Biochemist: The target is a TfoX N-terminal domain-containing protein from an unclassified Chloroflexota bacterium, possibly just one domain of it. Its sequence is MAEQFRKALAGYPEAQVRVVFGCPCAFIRGNMVTGLFGDEWFIRLSPEQRPGLLKLKGAHPFEPMPGRPMREHVVLPAAIVGSPAKLRAYVEKAIVHGRSLPPRAPKAQRPAP

The starting design, a 94-residue minibinder, is GEFDEEEDFELIDDTEEEILEKVRDPELREDLMRYFERMRRALRRLYREGDYERVERLVDAIRELYEEIDSLEVFKEDEDIEIYVFYAFRSVFQ

Predicted structure:
């Protein structure tokens, strides 16, 4: 899945792909827009597009902390991840939404504590 | 270098303190405190078992978490903190 993720993001040079605790994640101006978490591929979607995805079988809110589902992040169903055209379309939606997010401060060089 | 158990627990404490300075939601603060207690229990067990490979991975993950949280000037929403904490937790126990 990690190789598939990097390939899907290769067409978006504004998206910085970083490894976060062994999992690839993509950032636009410091905001995480999509990533892998275990075997789950989540995307961050606009409020206009979230409900449509959440209605699909196998989609659910991203819930990395049990009991606290995230409002803006949705896990893609396996059927979408397994469909190159659908996967590209949802990744593009995440990129478009990511472009609309206010930038986060860039990471400064800091010594470890 | 050898492992320093007291220094590793101090890193967990410092990381928790840095995160809690940036989290305003009381329910999230309580949940985060519980997850950091689970991290402390895990580190104690790993040291007791002599599993120094996993000690190193846990400590490295917590150090990375501290660096990510310390570099953030403003959180738009607390959701980013949840993601980073759970990435760190999962990376050790998966």
């Amino acid at each position: 899945m990690a190789e598939q993720f990097r390939k899907a993001l290769a067409g978006y040079p504004e998206a910085q792909v970083r490894v976060v605790f062994g999992c690839p994640c993509a950032f636009i101006r410091g905001n995480m827009v999509t990533g892998l978490f275990g075997d789950e591929w989540f995307i961050r979607l606009s409020p206009e597009q979230r409900p449509g995805l959440l209605k699909l079988k196998g989609a659910h809110p991203f819930e990395p902390m049990p009991g606290r589902p995230m409002r803006e992040h949705v896990v893609l169903p396996a059927a979408i991840v397994g469909s190159p055209a659908k996967l590209r379309a949802y990744v593009e939606k995440a990129i478009v939404h990511g472009r609309s997010l206010p930038p986060r401060a860039p990471k400064a060089q800091r010594p470890a504590p | 270098g050898e492992f320093d158990e007291e220094e590793d627990f101090e890193l967990i404490d410092d990381t928790e303190e840095e995160i809690l300075e940036k989290v305003r939601d009381p329910e999230l603060r309580e949940d985060l405190m519980r997850y950091f207690e689970r991290m402390r229990r895990a580190l104690r067990r790993l040291y007791r078992e002599g599993d120094y490979e996993r000690v190193e991975r846990l400590v490295d993950a917590i150090r990375e978490l501290y660096e990510e949280i310390d570099s953030l000037e403003v959180f738009k929403e607390d959701e980013d903190i949840e993601i980073y904490v759970f990435y760190a937790f999962r990376s050790v126990f998966q």

What is the site like?

Structural biologist: The target's strands contribute V20, C23, C25, M32, F37, F42 and H73. Its loops add F21, F62, P64, M65, P66 and M70, along with the basic R68, R71 and R104. Every structure and outcome here is computed, with no experiment behind it.

Biochemist: Each candidate is compared with the parent, the best design so far. What does L28Y+Y84I+A88V do?

Structural biologist: The modelled interaction gets weaker. These mutations reshape side chains in binder helices 2 and 4, but neither this candidate nor the starting design docks convincingly, so contacts offer no explanation.

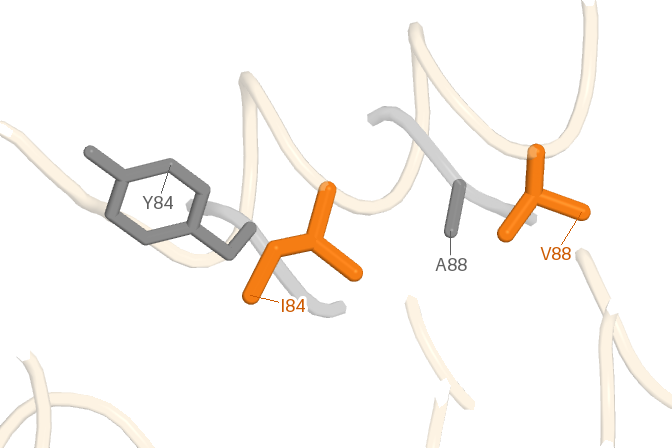
Y84I and A88V, with the old binder overlaid on the new pose, old side chains gray and new ones orange; target residues, blue in these close-ups, are too distant to appear. Here and below, any dashes link polar atoms that lie close in one sampled model; a bond that most other predictions lack is treated as absent in the text.

Biochemist: And A88R?

Structural biologist: The calculation disfavors it. A long, positive side chain replaces a methyl group in helix 4, and the binder's placement stays uncertain.

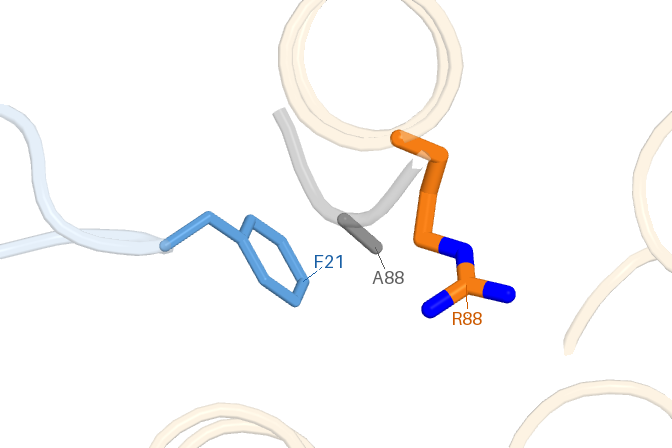
A88R with target F21.

Biochemist: What about F75I?

Structural biologist: Essentially no change. This binder loop residue stays hydrophobic while losing its ring, and no reliable pose emerges.

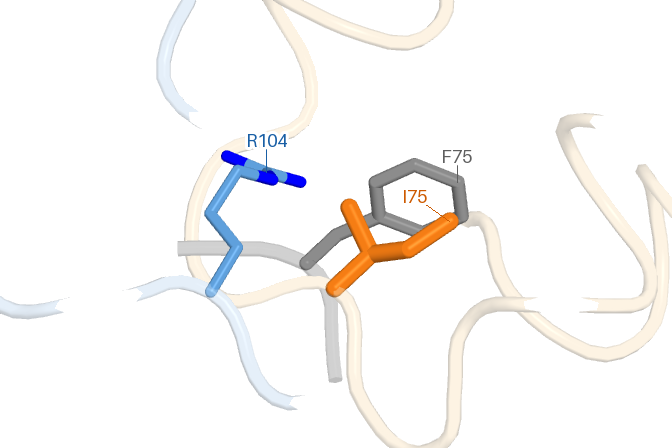
F75I with target R104.

Biochemist: How does E73M+V74P+F86I fare?

Structural biologist: The predicted interaction weakens. The binder's loop loses a charge and gains a stiff proline, while helix 4 loses a ring. Without a trustworthy pose, I cannot say which matters.

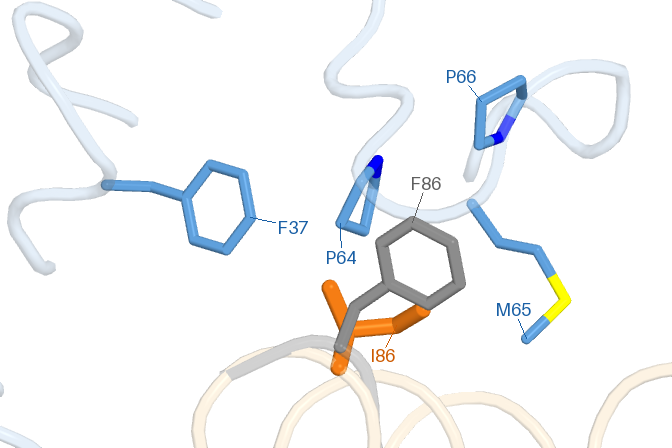
F86I with target F37, P64, M65 and P66.

Biochemist: What happens with E79L?

Structural biologist: It comes out level with the parent. Trading an acid for a hydrophobic residue early in helix 4 leaves the docking unresolved.

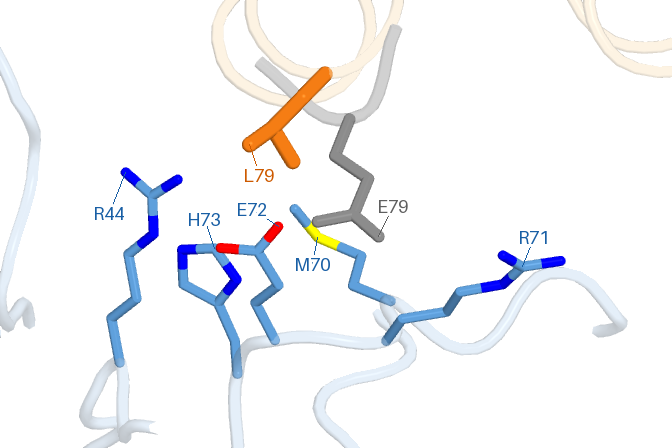
E79L with target M70, R71, E72 and H73.

Biochemist: And D25T+F86L+A88V?

Structural biologist: That set is disfavored by the calculation. It removes a loop charge and changes two hydrophobic side chains in helix 4, with no dependable contacts to interpret.

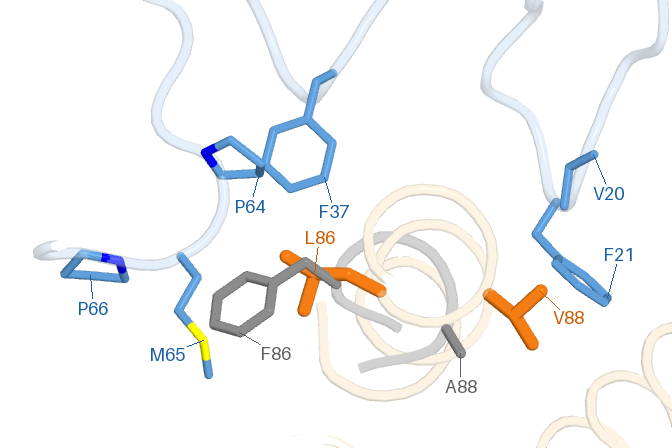
F86L and A88V with target F21, F37, P64 and M65.

Biochemist: What comes of S71D+E73P+D80F?

Structural biologist: A weaker modelled interaction. Proline could constrain the loop, and phenylalanine replaces an acid in helix 4, but the pose is too uncertain to assign a cause. The starting design remains the parent.

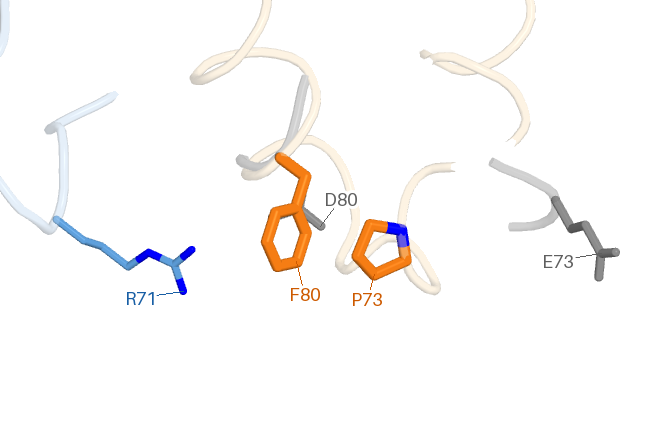
D80F and E73P with target R71, the old binder overlaid on the new pose.

Biochemist: What does Y87F do?

Structural biologist: The modelled interaction gets stronger, and this becomes the parent. The binder now has a defined pose, with F87 in helix 4 nestled among target F21, C23, F37, F42 and F62. Only a hydroxyl has gone. I infer that this nonpolar pocket suits a ring but poorly accommodates a group that needs a hydrogen-bond partner.

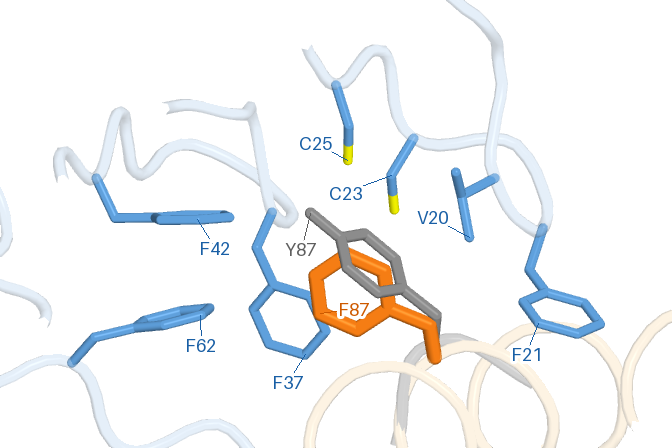
Y87F with target F21, C23, F37, F42 and F62.

Biochemist: How about E73L?

Structural biologist: It is heavily disfavored by the calculation. Binder E73 only grazes target A105, yet with leucine in this loop position the pose becomes unreliable. So faint a contact does not account for the drop.

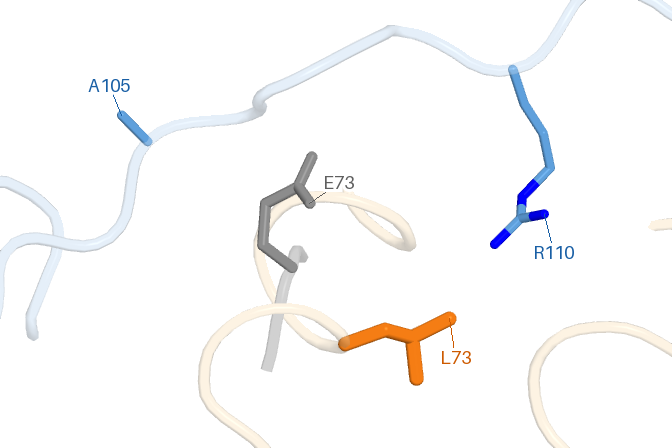
E73L with target A105 and R110.

Biochemist: And next door, V74E?

Structural biologist: The calculation favors it, so it is carried forward. The valine has no consistent contact, while the glutamate just brushes target R104. Elsewhere, binder E67 forms a salt bridge with target K107 and binder V85 meets target M65, though binder Y84 loses a hydrogen bond to target R18. Negative charge may suit this basic neighborhood, but the direct contact is marginal.

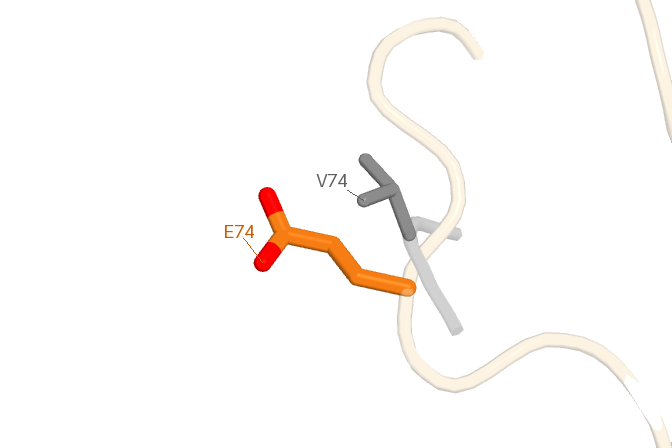
V74E, with no target residue near enough to be drawn.

Biochemist: What is the effect of I83L?

Structural biologist: The modelled interaction gets much weaker. In helix 4, I83 rests against target M32, F62, M70 and H73, whereas leucine keeps only the methionines. Binder E79 also loses its hydrogen bond to target H73, and binder E82 and Y84 lose packing, although F87 gains some. The two side chains are isomers, so the fit probably depends on where they branch.

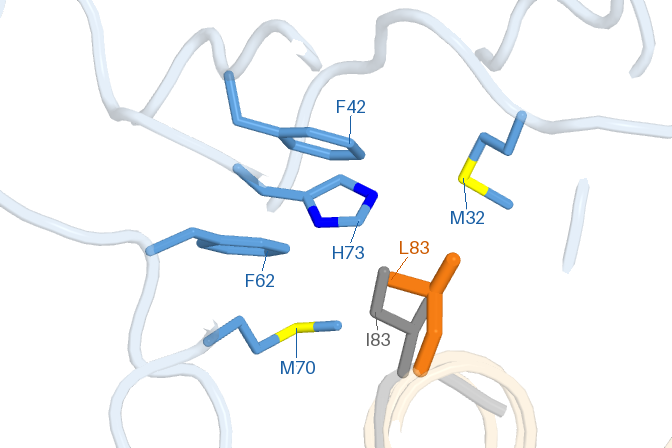
I83L with target M32, F62, M70 and H73.

Biochemist: What about E68I+E82V+A88F?

Structural biologist: Together they strengthen the predicted interaction and give a new parent. In helix 3, position 68 exchanges a salt bridge with target R18 for packing against target F21, which F88 also touches, as the alanine did. V82 keeps the contacts with target M65 and M70 but gives up a salt bridge to target R68. The salt bridge to target K107 passes from binder E67 to E18. Nonpolar cover for the target's F21 and methionines plausibly outweighs the lost polar contacts, though no mutation can be credited individually.

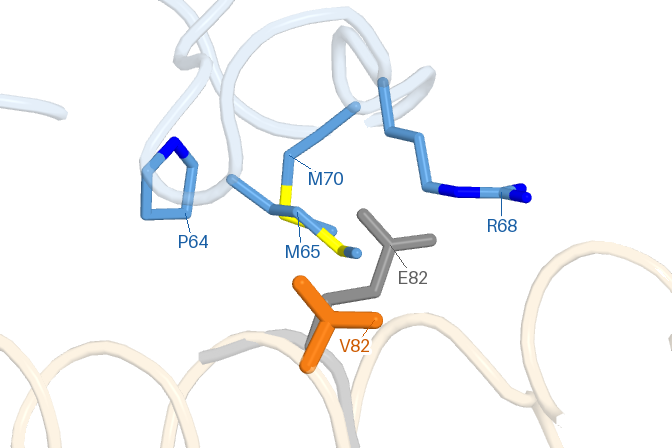
E82V with target P64, M65, R68 and M70.

Biochemist: And K76R+V82I+F88W?

Structural biologist: The calculation disfavors that by a wide margin. Binder loop position 76 loses its light touch on target P102 and R104. I82 no longer rests on target M65 and M70, and merely skims P64 and M65. W88 still meets target F21. The larger side chains may fit poorly, but their effects cannot be separated.

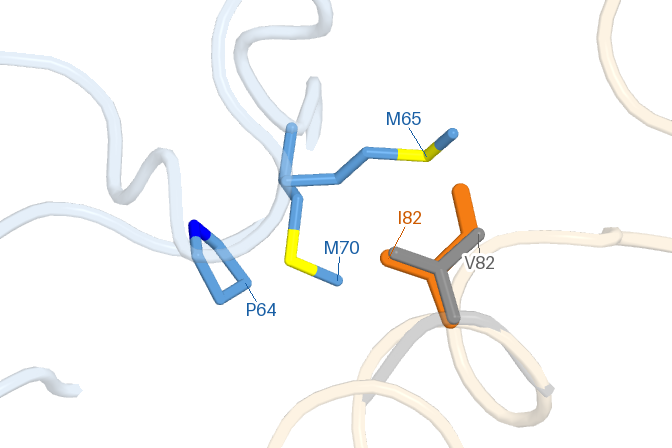
V82I with target P64, M65 and M70.

Biochemist: What does F86G do?

Structural biologist: The prediction hardly moves, and the parent stays. F86 lies against target P64 and M65, which glycine scarcely reaches. Binder V82, I83 and V85 pick up contacts with target R68, F62 and M65, respectively, perhaps offsetting the missing ring and a few losses elsewhere.

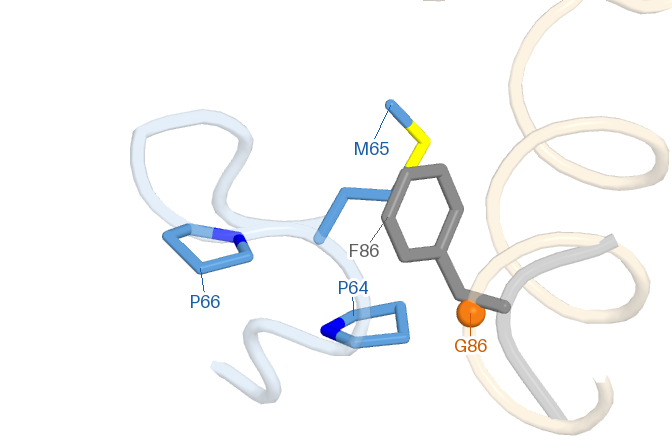
F86G with target P64, M65 and P66.

Biochemist: And D31Q+V85L+F86G?

Structural biologist: This combination is favored by the calculation and becomes the parent. In helix 2, Q31 stays against target M65 and replaces the aspartate's salt bridge to target R68 with a hydrogen bond to the backbone of target P66. L85 reaches target M65, where valine has no steady contact. G86 again makes little contact, while binder I83 gains target F62 and binder F87 gains target M32. Since F86G alone is neutral, the benefit likely involves Q31, L85 or their interplay with the glycine.

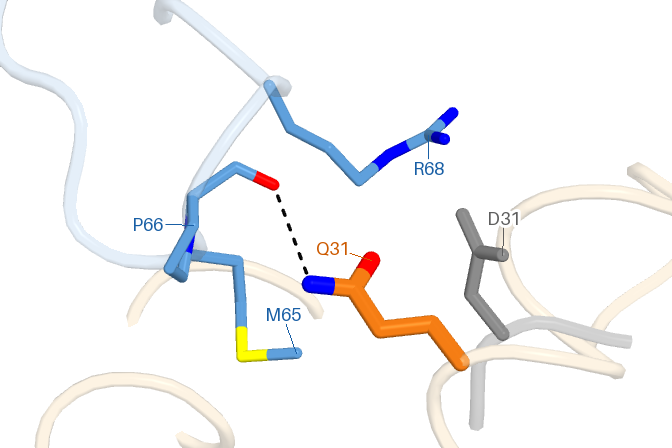
D31Q with target M65, P66 and R68.

Biochemist: How does E79H compare?

Structural biologist: About even, so it is not kept. E79 lies along target M70, R71 and H73 and hydrogen-bonds to H73, but also sits near the like charge of target E72. Histidine retains only the M70 contact. Relief from repulsion may balance what is lost.

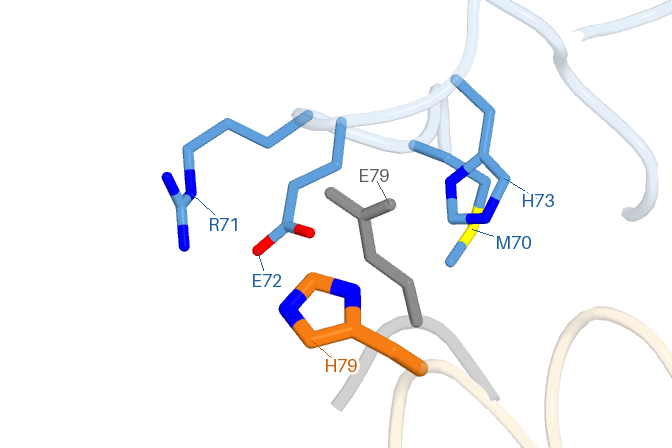
E79H with target M70, R71, E72 and H73.

Biochemist: What happens with E64K+Y84F+F87K?

Structural biologist: The modelled interaction weakens sharply, and no credible pose remains. In the parent, E64 leans on target F21, Y84 covers target V20 and M32, and F87 fills the hydrophobic pocket. Burying a lysine charge there would be costly, making F87K my main suspect, although the other mutations could contribute.

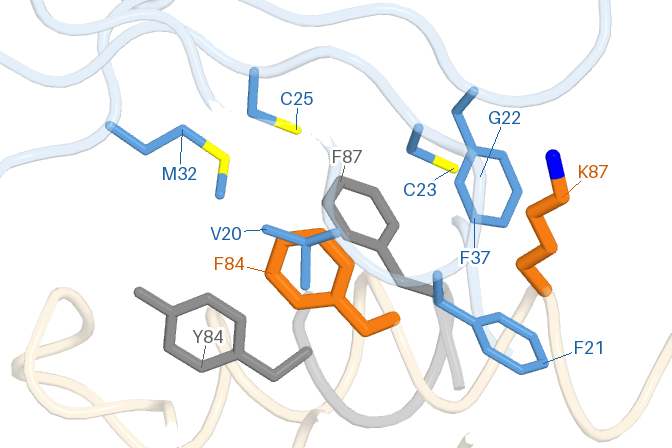
F87K and Y84F with target V20, F21, C23, C25, M32 and F37.

Biochemist: And R90H?

Structural biologist: No real difference in the calculation, and the parent stands. Both side chains lie against target F37 from helix 4, which suggests this contact does not need arginine's charge.

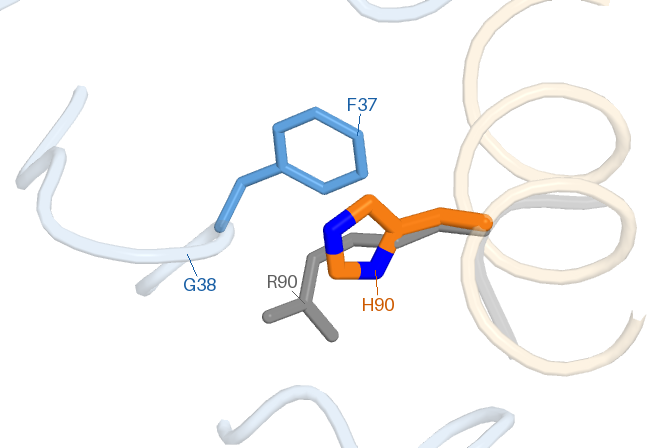
R90H with target F37 and G38.

Biochemist: What about Y35F?

Structural biologist: The predicted interaction gets weaker. Either ring, in helix 2, touches target M65. Binder F87 trades target M32 for L36, and binder E64 gains a hydrogen bond to the backbone of target F21, but these shifts do not clearly explain the result. Removing a hydroxyl is favored at position 87 and disfavored here.

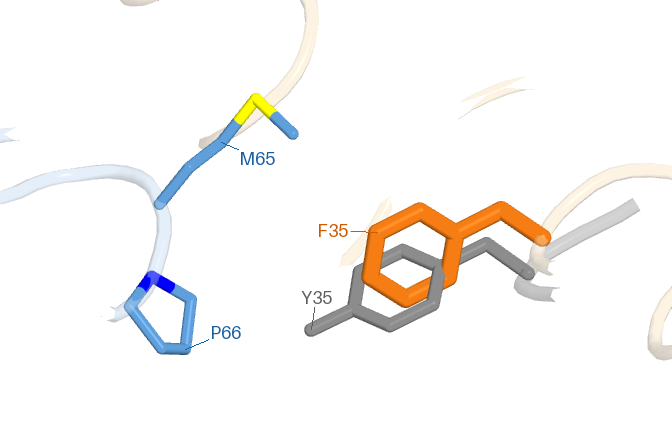
Y35F with target M65 and P66.

Biochemist: Which design is best overall?

Structural biologist: The one carrying D31Q+E68I+V74E+E82V+V85L+F86G+Y87F+A88F. Its modelled interaction is far stronger than that of the starting design, and its interface is predicted with confidence. The sequence is GEFDEEEDFELIDDTEEEILEKVRDPELREQLMRYFERMRRALRRLYREGDYERVERLVDAIRELYEIIDSLEEFKEDEDIVIYLGFFFRSVFQ

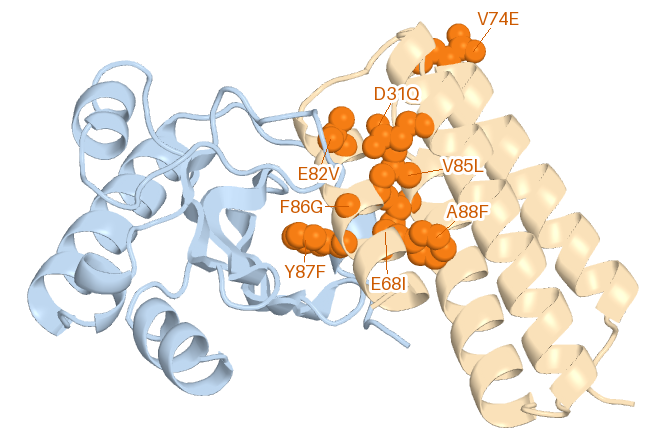
The final complex, with the target pale blue, the binder pale orange and side chains that differ from the start as orange spheres.

Biochemist: So what does this target want from a binder?

Structural biologist: The predictions favor a hydrophobic face on helix 4. At its center, phenylalanine at binder position 87 fills the pocket formed by target V20, F21, C23, C25, M32, F37, F42 and F62. Isoleucine at 83 fits against target M32, F62, M70 and H73, while Y84 covers target V20 and M32.

To one side, binder I68 and F88 enclose target F21. To the other, binder Q31, Y35, V82 and L85 gather around target M65, with Q31 also hydrogen-bonding to the backbone of target P66. Apart from Y35, these residues arrive in groups, so their individual value is less certain.

At the rim, acids complement the target's arginines: binder D25 pairs with target R68, and binder D78 and D80 with target R104. Glutamate is also preferred to leucine at binder position 73 and to valine at 74. Positions 79, 86 and 90 tolerate the replacements tried singly.

The calculations argue against tyrosine and probably lysine at 87, leucine at 83, phenylalanine at 35, and enlarging 76, 82 and 88 together. They favor closely fitting nonpolar side chains at the center, with negative charge near the target's basic loops.